# Exploring a helical minibinder for a sea anemone von Hippel-Lindau-like protein

The binder covers a patch of strands and loops on a von Hippel-Lindau-like protein from sea anemones (Actiniaria). The strands offer aromatic, aliphatic and polar side chains, while the loops carry histidines, a tyrosine and both positive and negative charges. The binder, 65 residues long, meets this surface with two helices.

Target sequence: MENNDQDQEEQGMRSLHHHCVSPVRFQNRTGRNVNLIWIDYEGKQGMLVELQKEQDQNLNTYVTHPWLAEDSETKERLLLNFSEVFFPVEPEIVINDFRPRRAQAKRILVKITTPVHRLEKYCKQVILGLVDKENIKHLPLPPIIIKILLES

Starting binder: SEEERAALKARKKALKRRGYKIMGELQKLWNANEETGKYEKEVKALQAEERKVWDEHDAAWEALQ

Computed backbone of the complex, before any changes:
Amino acid sequence: MENNDQDQEEQGMRSLHHHCVSPVRFQNRTGRNVNLIWIDYEGKQGMLVELQKEQDQNLNTYVTHPWLAEDSETKERLLLNFSEVFFPVEPEIVINDFRPRRAQAKRILVKITTPVHRLEKYCKQVILGLVDKENIKHLPLPPIIIKILLES
Amino acid sequence: SEEERAALKARKKALKRRGYKIMGELQKLWNANEETGKYEKEVKALQAEERKVWDEHDAAWEALQ
């Protein structure tokens, strides 16, 4: 039986509507050239946006519109905010105190990383959850790793 | 009828192509408007056109079910 919350129907993943604008900033932190892939209303790969190494890109999308990322050369699947699929969210509204005073949608940051970075992040979170920060320096680890943990 | 179904598939495909074109134009207009504030009416008009196109596309898609 299925052990997983999602069937491997690939969730019938598709864009559903265009009612709520979600302003995002994609941040390429992979060290590679990246293709961003929008999944359209029929569930097919649609508009392709390319990001060079270290390039960031502002883009307005919609809530319900799924995005994927891949290495431009190898087609290896990459992560968006440490997940395989990014589903845009309703933005936080902030009020500007300058004139005229106005409400603005806060741009949503989407970091693109490799699967190795997800594992590294998970390991750091586990260690920081088990060991008080004052005791991290006592771990039997190389000094560079101790430094990385303390920089959290 | 088969003729009606074929026409509906062709219309859905044309609407999808038009929707993609509008999305690209809208991105450019959004960026310009965020920088200057000068294109608010144009953004709203193009968003309304995009909505009409996708609503018609979805209606065609549902009719083909």

Every structure and every effect on binding described here is computed, not measured. Each mutant is made from the running best, initially the starting binder, and compared with it. Substitutions are always in the binder.

## 1. Glu34Arg

Glu34, on helix 1, forms a salt bridge with the target's Arg107. If Glu34Arg goes into the binder, is the complex more or less stable?

Prediction: Much less stable. The mutant cannot be placed reliably on the target. Reversing the charge probably turns attraction to Arg107 into repulsion.

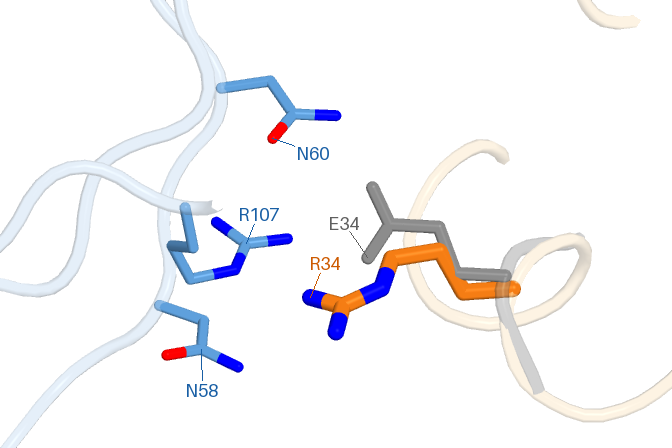
Glu34Arg laid onto the earlier pose near target Asn58, Asn60 and Arg107, with the old side chain gray, the new one orange and target residues blue. In every panel, a dashed line is a polar contact in that particular model; the text goes by what most predictions agree on, which may be fewer bonds.

## 2. Met23Leu and Glu34Tyr

Met23, on helix 1, rests against the target's Trp38 and Met47, while Glu34 pairs with target Arg107. Is there any binding penalty from Met23Leu with Glu34Tyr?

Prediction: Yes, a large one. No dependable binding position emerges. Tyrosine cannot keep the salt bridge, and branched leucine may fit less well than flexible methionine, but their effects cannot be separated.

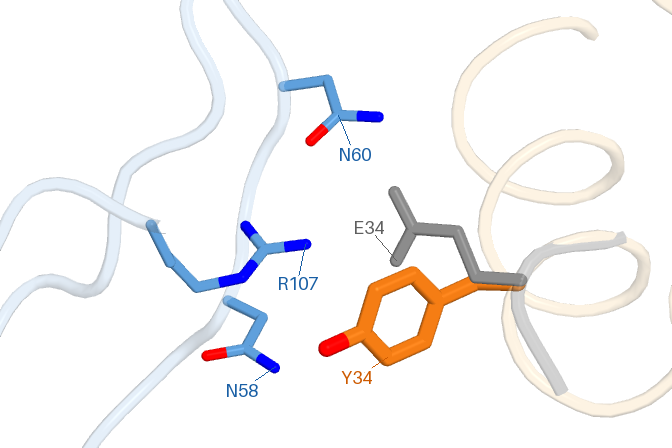
Glu34Tyr laid onto the earlier pose, with target Asn58, Asn60 and Arg107.

## 3. Trp54Tyr

Trp54, on helix 2, lies against the target's Tyr41. In which direction does Trp54Tyr push binding?

Prediction: Upward, and this mutant becomes the running best. Tyr54 keeps the Tyr41 contact, nestles against target Leu16, His17 and His18, and hydrogen-bonds to the backbone of Leu16 and His17. The smaller ring seems to suit this loop, whose exposed backbone offers partners for a hydroxyl.

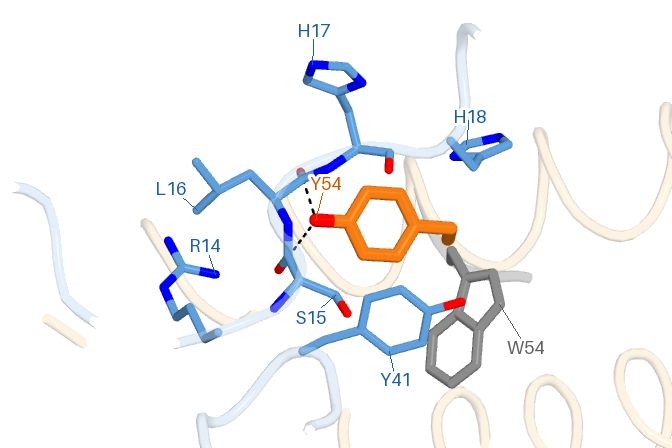
Trp54Tyr with target Arg14, Ser15, Leu16, His17, His18 and Tyr41.

## 4. Glu50Ala

Glu50, on helix 2, touches the target's Tyr62 and hydrogen-bonds to it. Does Glu50Ala leave the complex more or less stable?

Prediction: Far less stable. The binder's placement becomes uncertain. Alanine has neither the reach nor the polar tip of glutamate, so it presumably gives up both interactions with Tyr62.

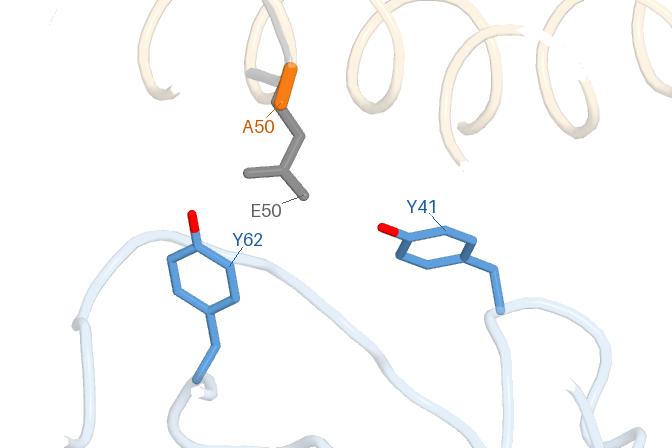
Glu50Ala laid onto the earlier pose, with target Tyr41 and Tyr62.

## 5. Tyr20Asn

Tyr20, on helix 1, contacts the target's Trp38, Asp40 and Gly46 and hydrogen-bonds to Asp40. Does Tyr20Asn carry a binding penalty?

Prediction: No, it is a bonus, and Asn20 joins Tyr54 in the running best. Asparagine gives up Gly46 but keeps the other contacts, including the hydrogen bond. Nearby, binder Lys16 now leans on target Asp40, Met23 on target Tyr62, and Gln27 on target Met47. Binder Lys16 loses its salt bridge to target Glu42, and Tyr54 its hydrogen bond to target Leu16. A shorter side chain may let helix 1 settle more snugly.

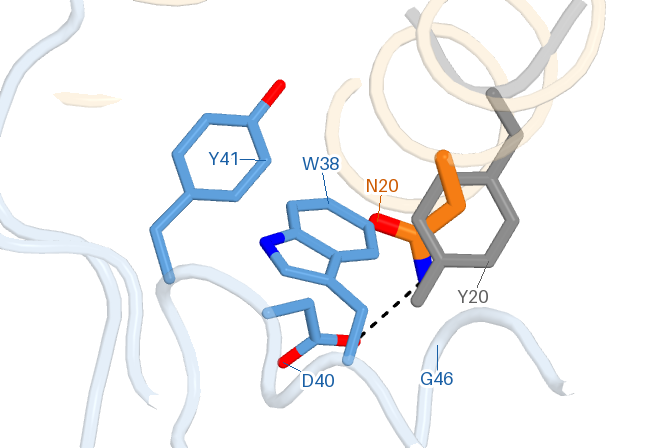
Tyr20Asn with target Trp38, Asp40, Tyr41 and Gly46.

## 6. Gly19Pro and Met23Gln

On helix 1, Gly19 only grazes the target's Tyr41, while Met23 sits among target Trp38, Met47 and Tyr62. Which way do Gly19Pro and Met23Gln together push binding?

Prediction: Sharply downward. The model finds no convincing arrangement for the complex. Proline tends to break helices, and glutamine brings a polar amide into a largely nonpolar patch. Either could be responsible.

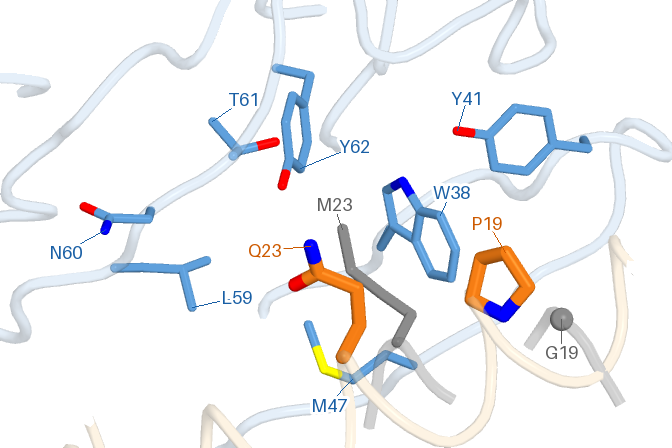
Gly19Pro and Met23Gln with target Trp38, Tyr41, Met47, Leu59, Asn60, Thr61 and Tyr62.

## 7. Gln27Asn

Gln27, on helix 1, contacts the target's Met47 and Leu59 and hydrogen-bonds to the backbone of target Asn60. With Gln27Asn, is the complex more or less stable?

Prediction: Much less stable. The mutant has no well-defined seat on the target. Asparagine keeps the amide but is one carbon shorter, probably too short to reach the strand's backbone.

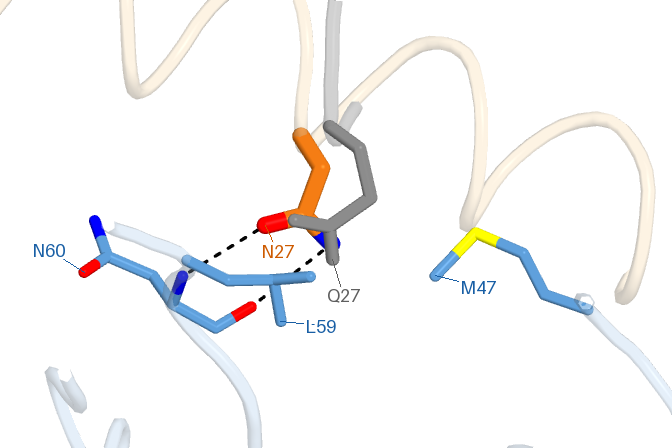
Gln27Asn with target Met47, Leu59 and Asn60.

## 8. Glu34Gln

Glu34 still makes its salt bridge to the target's Arg107. Is there any binding penalty from Glu34Gln?

Prediction: Yes, a heavy one. The binding geometry is left in doubt. Glutamine has nearly the shape of glutamate and can still hydrogen-bond, which points to the negative charge as the feature that matters.

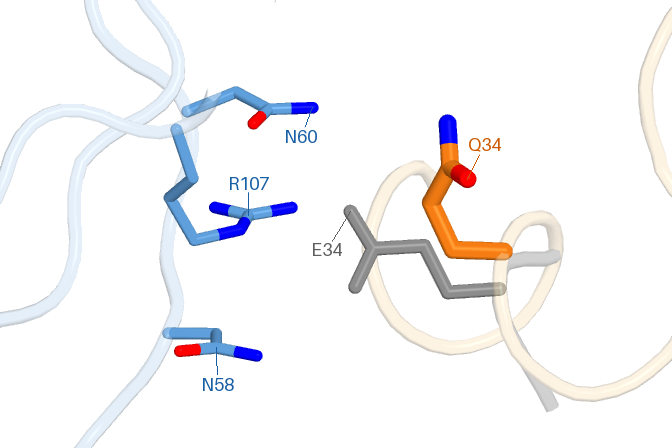
Glu34Gln laid onto the earlier pose, with target Asn58, Asn60 and Arg107.

## 9. Lys12Arg

Lys12, on helix 1, forms a salt bridge with the target's Glu42. In which direction does Lys12Arg push binding?

Prediction: Downward, so Lys12 stays. Arginine makes the same salt bridge, and the contacts do not explain the decline.

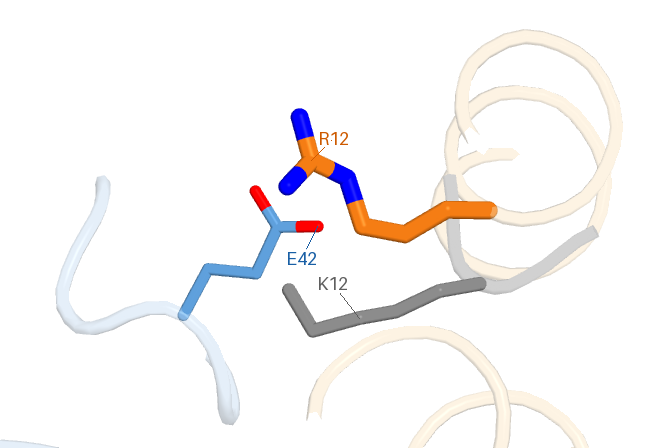
Lys12Arg with target Glu42.

## 10. Asn20Pro

Asn20 touches the target's Trp38 and Asp40 and hydrogen-bonds to Asp40. If Asn20Pro goes in, is the complex more or less stable?

Prediction: Far less stable. No trustworthy model of the complex results. Proline cannot donate the hydrogen bond that both tyrosine and asparagine offer Asp40, and it probably distorts helix 1 as well.

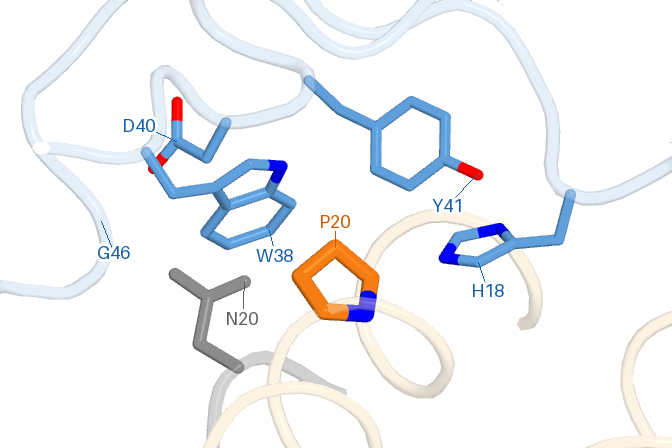
Asn20Pro with target His18, Trp38, Asp40, Tyr41 and Gly46.

## 11. Trp30Gln and Arg51Tyr

Trp30, on helix 1, covers the target's Asn60 and Tyr62, and Arg51, on helix 2, leans on target His18. Do Trp30Gln and Arg51Tyr together bring a binding penalty?

Prediction: Yes, a large one. The binder cannot be positioned with confidence. Losing the broad tryptophan ring is a plausible cause, though a rigid tyrosine beside His18 could also contribute.

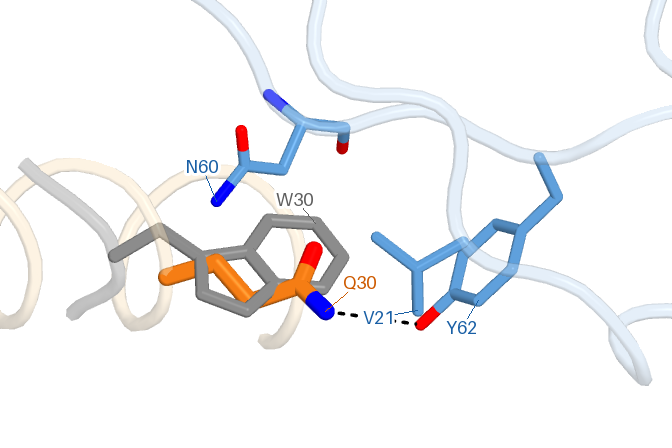
Trp30Gln with target Val21, Asn60 and Tyr62.

## 12. Glu50Tyr and His57Tyr

On helix 2, Glu50 touches and hydrogen-bonds to the target's Tyr62, and His57 does the same with target Glu42. Which way do Glu50Tyr and His57Tyr push binding?

Prediction: Strongly downward. How the mutant would dock is unclear. The bulkier rings may crowd the interface or misplace the hydrogen-bonding groups, but neither substitution can be singled out.

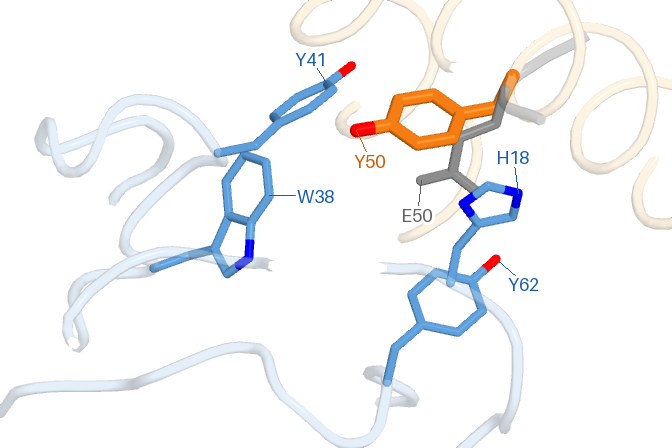
Glu50Tyr laid onto the earlier pose, with target His18, Trp38, Tyr41 and Tyr62.

## 13. Glu34Met

Glu34 remains paired with the target's Arg107. Does Glu34Met make the complex more or less stable?

Prediction: Much less stable. The model settles on no reliable placement. Methionine offers length without charge. Every replacement tried here removes the carboxylate and fares badly, which suggests that the salt bridge anchors this end of the helix.

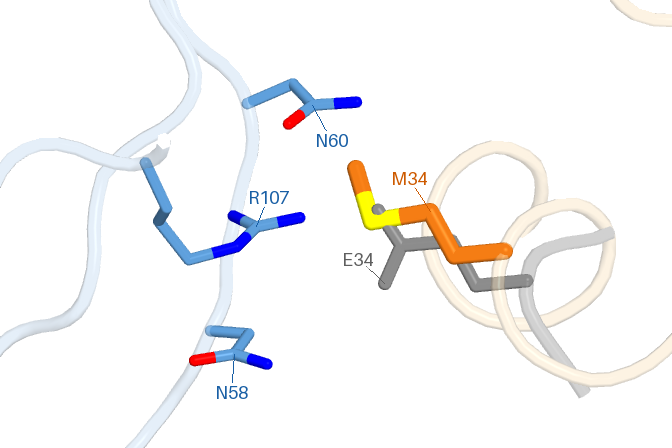
Glu34Met laid onto the earlier pose, with target Asn58, Asn60 and Arg107.

## 14. Tyr54Trp

Tyr54 now rests against the target's His18 and Tyr41. Is there any binding penalty from Tyr54Trp, which restores the starting residue?

Prediction: Yes, a severe one. The complex loses its clearly defined arrangement, even though the starting binder docks with tryptophan here. With Asn20 present, the binder may sit in a way that leaves less room for the larger ring.

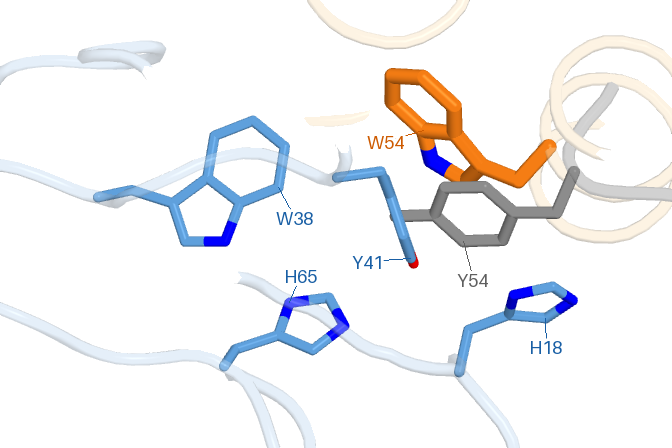
Tyr54Trp with target His18, Trp38, Tyr41 and His65.

## 15. Gly19Leu

Gly19 makes only the faintest contact with the target's Tyr41. In which direction does Gly19Leu push binding?

Prediction: Upward, and Leu19 is carried forward in the running best. Leucine lies against the Tyr41 ring. Binder Tyr54 regains its contact and backbone hydrogen bond with target Leu16, while binder Lys16 stops leaning on target Asp40. Leucine probably fills a gap with nonpolar surface, and it also favors a helix more than glycine does.

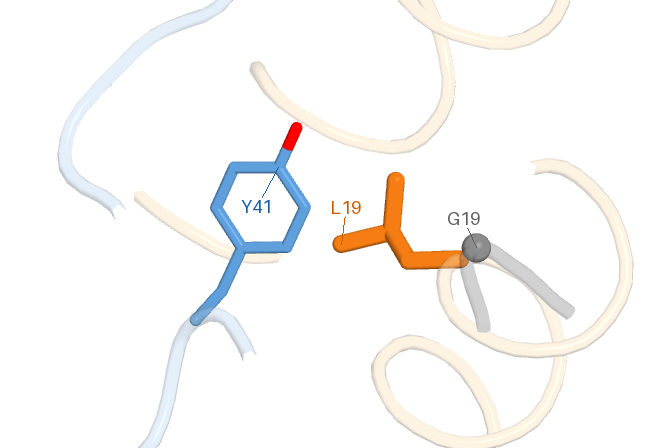
Gly19Leu with target Tyr41.

## 16. Glu50Gln and Trp61Tyr

Glu50 now touches the target's His18 and Tyr62 and hydrogen-bonds to target Tyr41 and Tyr62. Trp61, late in helix 2, lies against target Arg14 and Glu42. With Glu50Gln and Trp61Tyr, is the complex more or less stable?

Prediction: More stable, and both substitutions enter the running best. Gln50 keeps glutamate's contacts except the hydrogen bond to Tyr41. Tyr61 leaves Glu42 but stays against Arg14 and adds a hydrogen bond to it. Binder Lys16 again leans on target Asp40, and binder Arg51 parts from target His18. The gain cannot be assigned to either substitution, but position 50 appears to work without a charge if its length and polar tip remain.

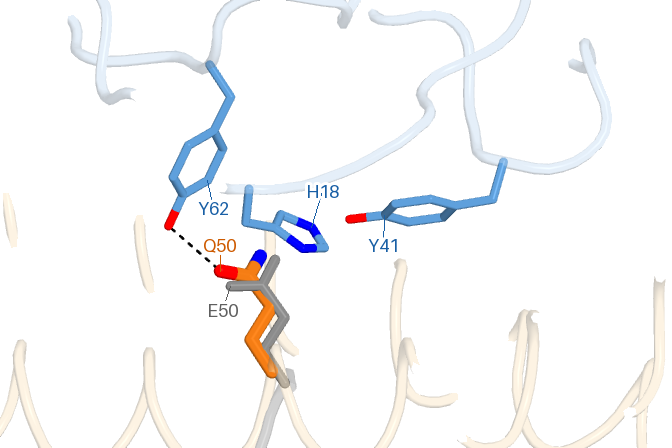
Glu50Gln with target His18, Tyr41 and Tyr62.

## 17. Leu19Phe and Trp30His

Leu19 sits against the target's Tyr41, and Trp30 against target Asn60 and Tyr62. Do Leu19Phe and Trp30His together carry a binding penalty?

Prediction: Yes, a large one. No credible docking emerges. Phenylalanine may be too bulky beside Tyr41, or histidine too small to cover what tryptophan covers, and this mutant cannot distinguish the two.

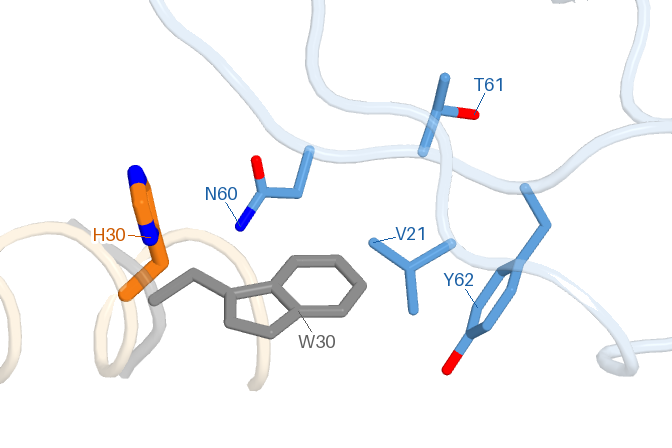
Trp30His laid onto the earlier pose, with target Val21, Asn60, Thr61 and Tyr62.

## 18. Leu19Phe and Tyr54Arg

Leu19 and Tyr54 both touch the target's Tyr41. Tyr54 also contacts target Leu16, His17 and His18 and hydrogen-bonds to the Leu16 backbone. Which way do Leu19Phe and Tyr54Arg push binding?

Prediction: Steeply downward. The binder's position is again unresolved. Flexible, charged arginine is probably a poor stand-in for the tyrosine ring. Phe19 appears in this mutant and the previous one, but never alone, so its role remains unproven.

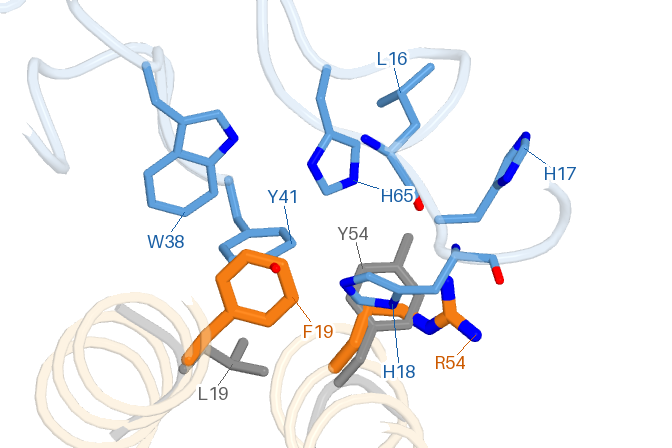
Leu19Phe and Tyr54Arg laid onto the earlier pose, with target Leu16, His17, His18, Trp38, Tyr41 and His65.

## The best design

The best design overall is mutant 16, which carries Gly19Leu, Tyr20Asn, Glu50Gln, Trp54Tyr and Trp61Tyr. It is predicted to bind far better than the starting binder, and its interface is modelled with confidence.

Final binder: SEEERAALKARKKALKRRLNKIMGELQKLWNANEETGKYEKEVKALQAEQRKVYDEHDAAYEALQ

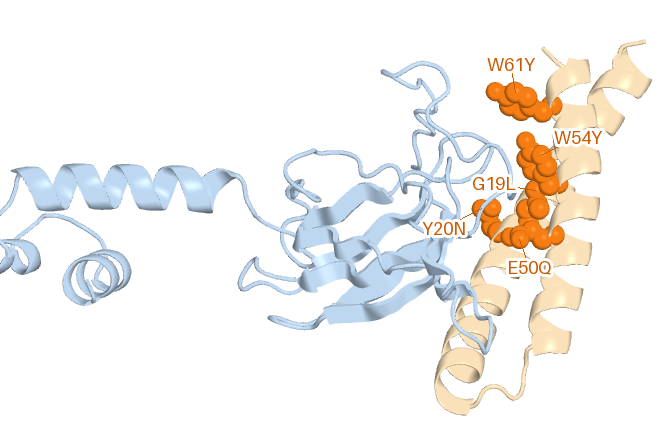
The whole final complex, with the target pale blue, the binder pale orange and the side chains that differ from the start as orange spheres.

## What this target wants from a binder

On helix 1, the predictions favor complementary charges at both ends of the interface: Glu34 for the target's Arg107, and Lys12 and Lys16 for the target's acidic loop at Asp40 and Glu42. Between them, they favor leucine at 19 against target Tyr41, a compact hydrogen-bond donor at 20 for target Asp40, and glutamine at 27 to reach the backbone of target Asn60. Met23 and Trp30 cover the strand surface around target Trp38, Asn60 and Tyr62. They seem worth keeping, though they are only ever changed alongside other residues.

On helix 2, the predictions favor tyrosine at 54, fitted between the target's Leu16 to His18 loop and Tyr41, and glutamine or glutamate at 50 to hydrogen-bond with target Tyr62. His57 and Tyr61 add hydrogen bonds to target Glu42 and Arg14, though neither is tested alone.

The predictions argue against removing the negative charge at 34, shortening the side chains at 27 or 50, and putting arginine at 12, tryptophan at 54 or proline in the middle of helix 1. Across this surface, the right reach and well-placed polar groups appear to count for more than bulk.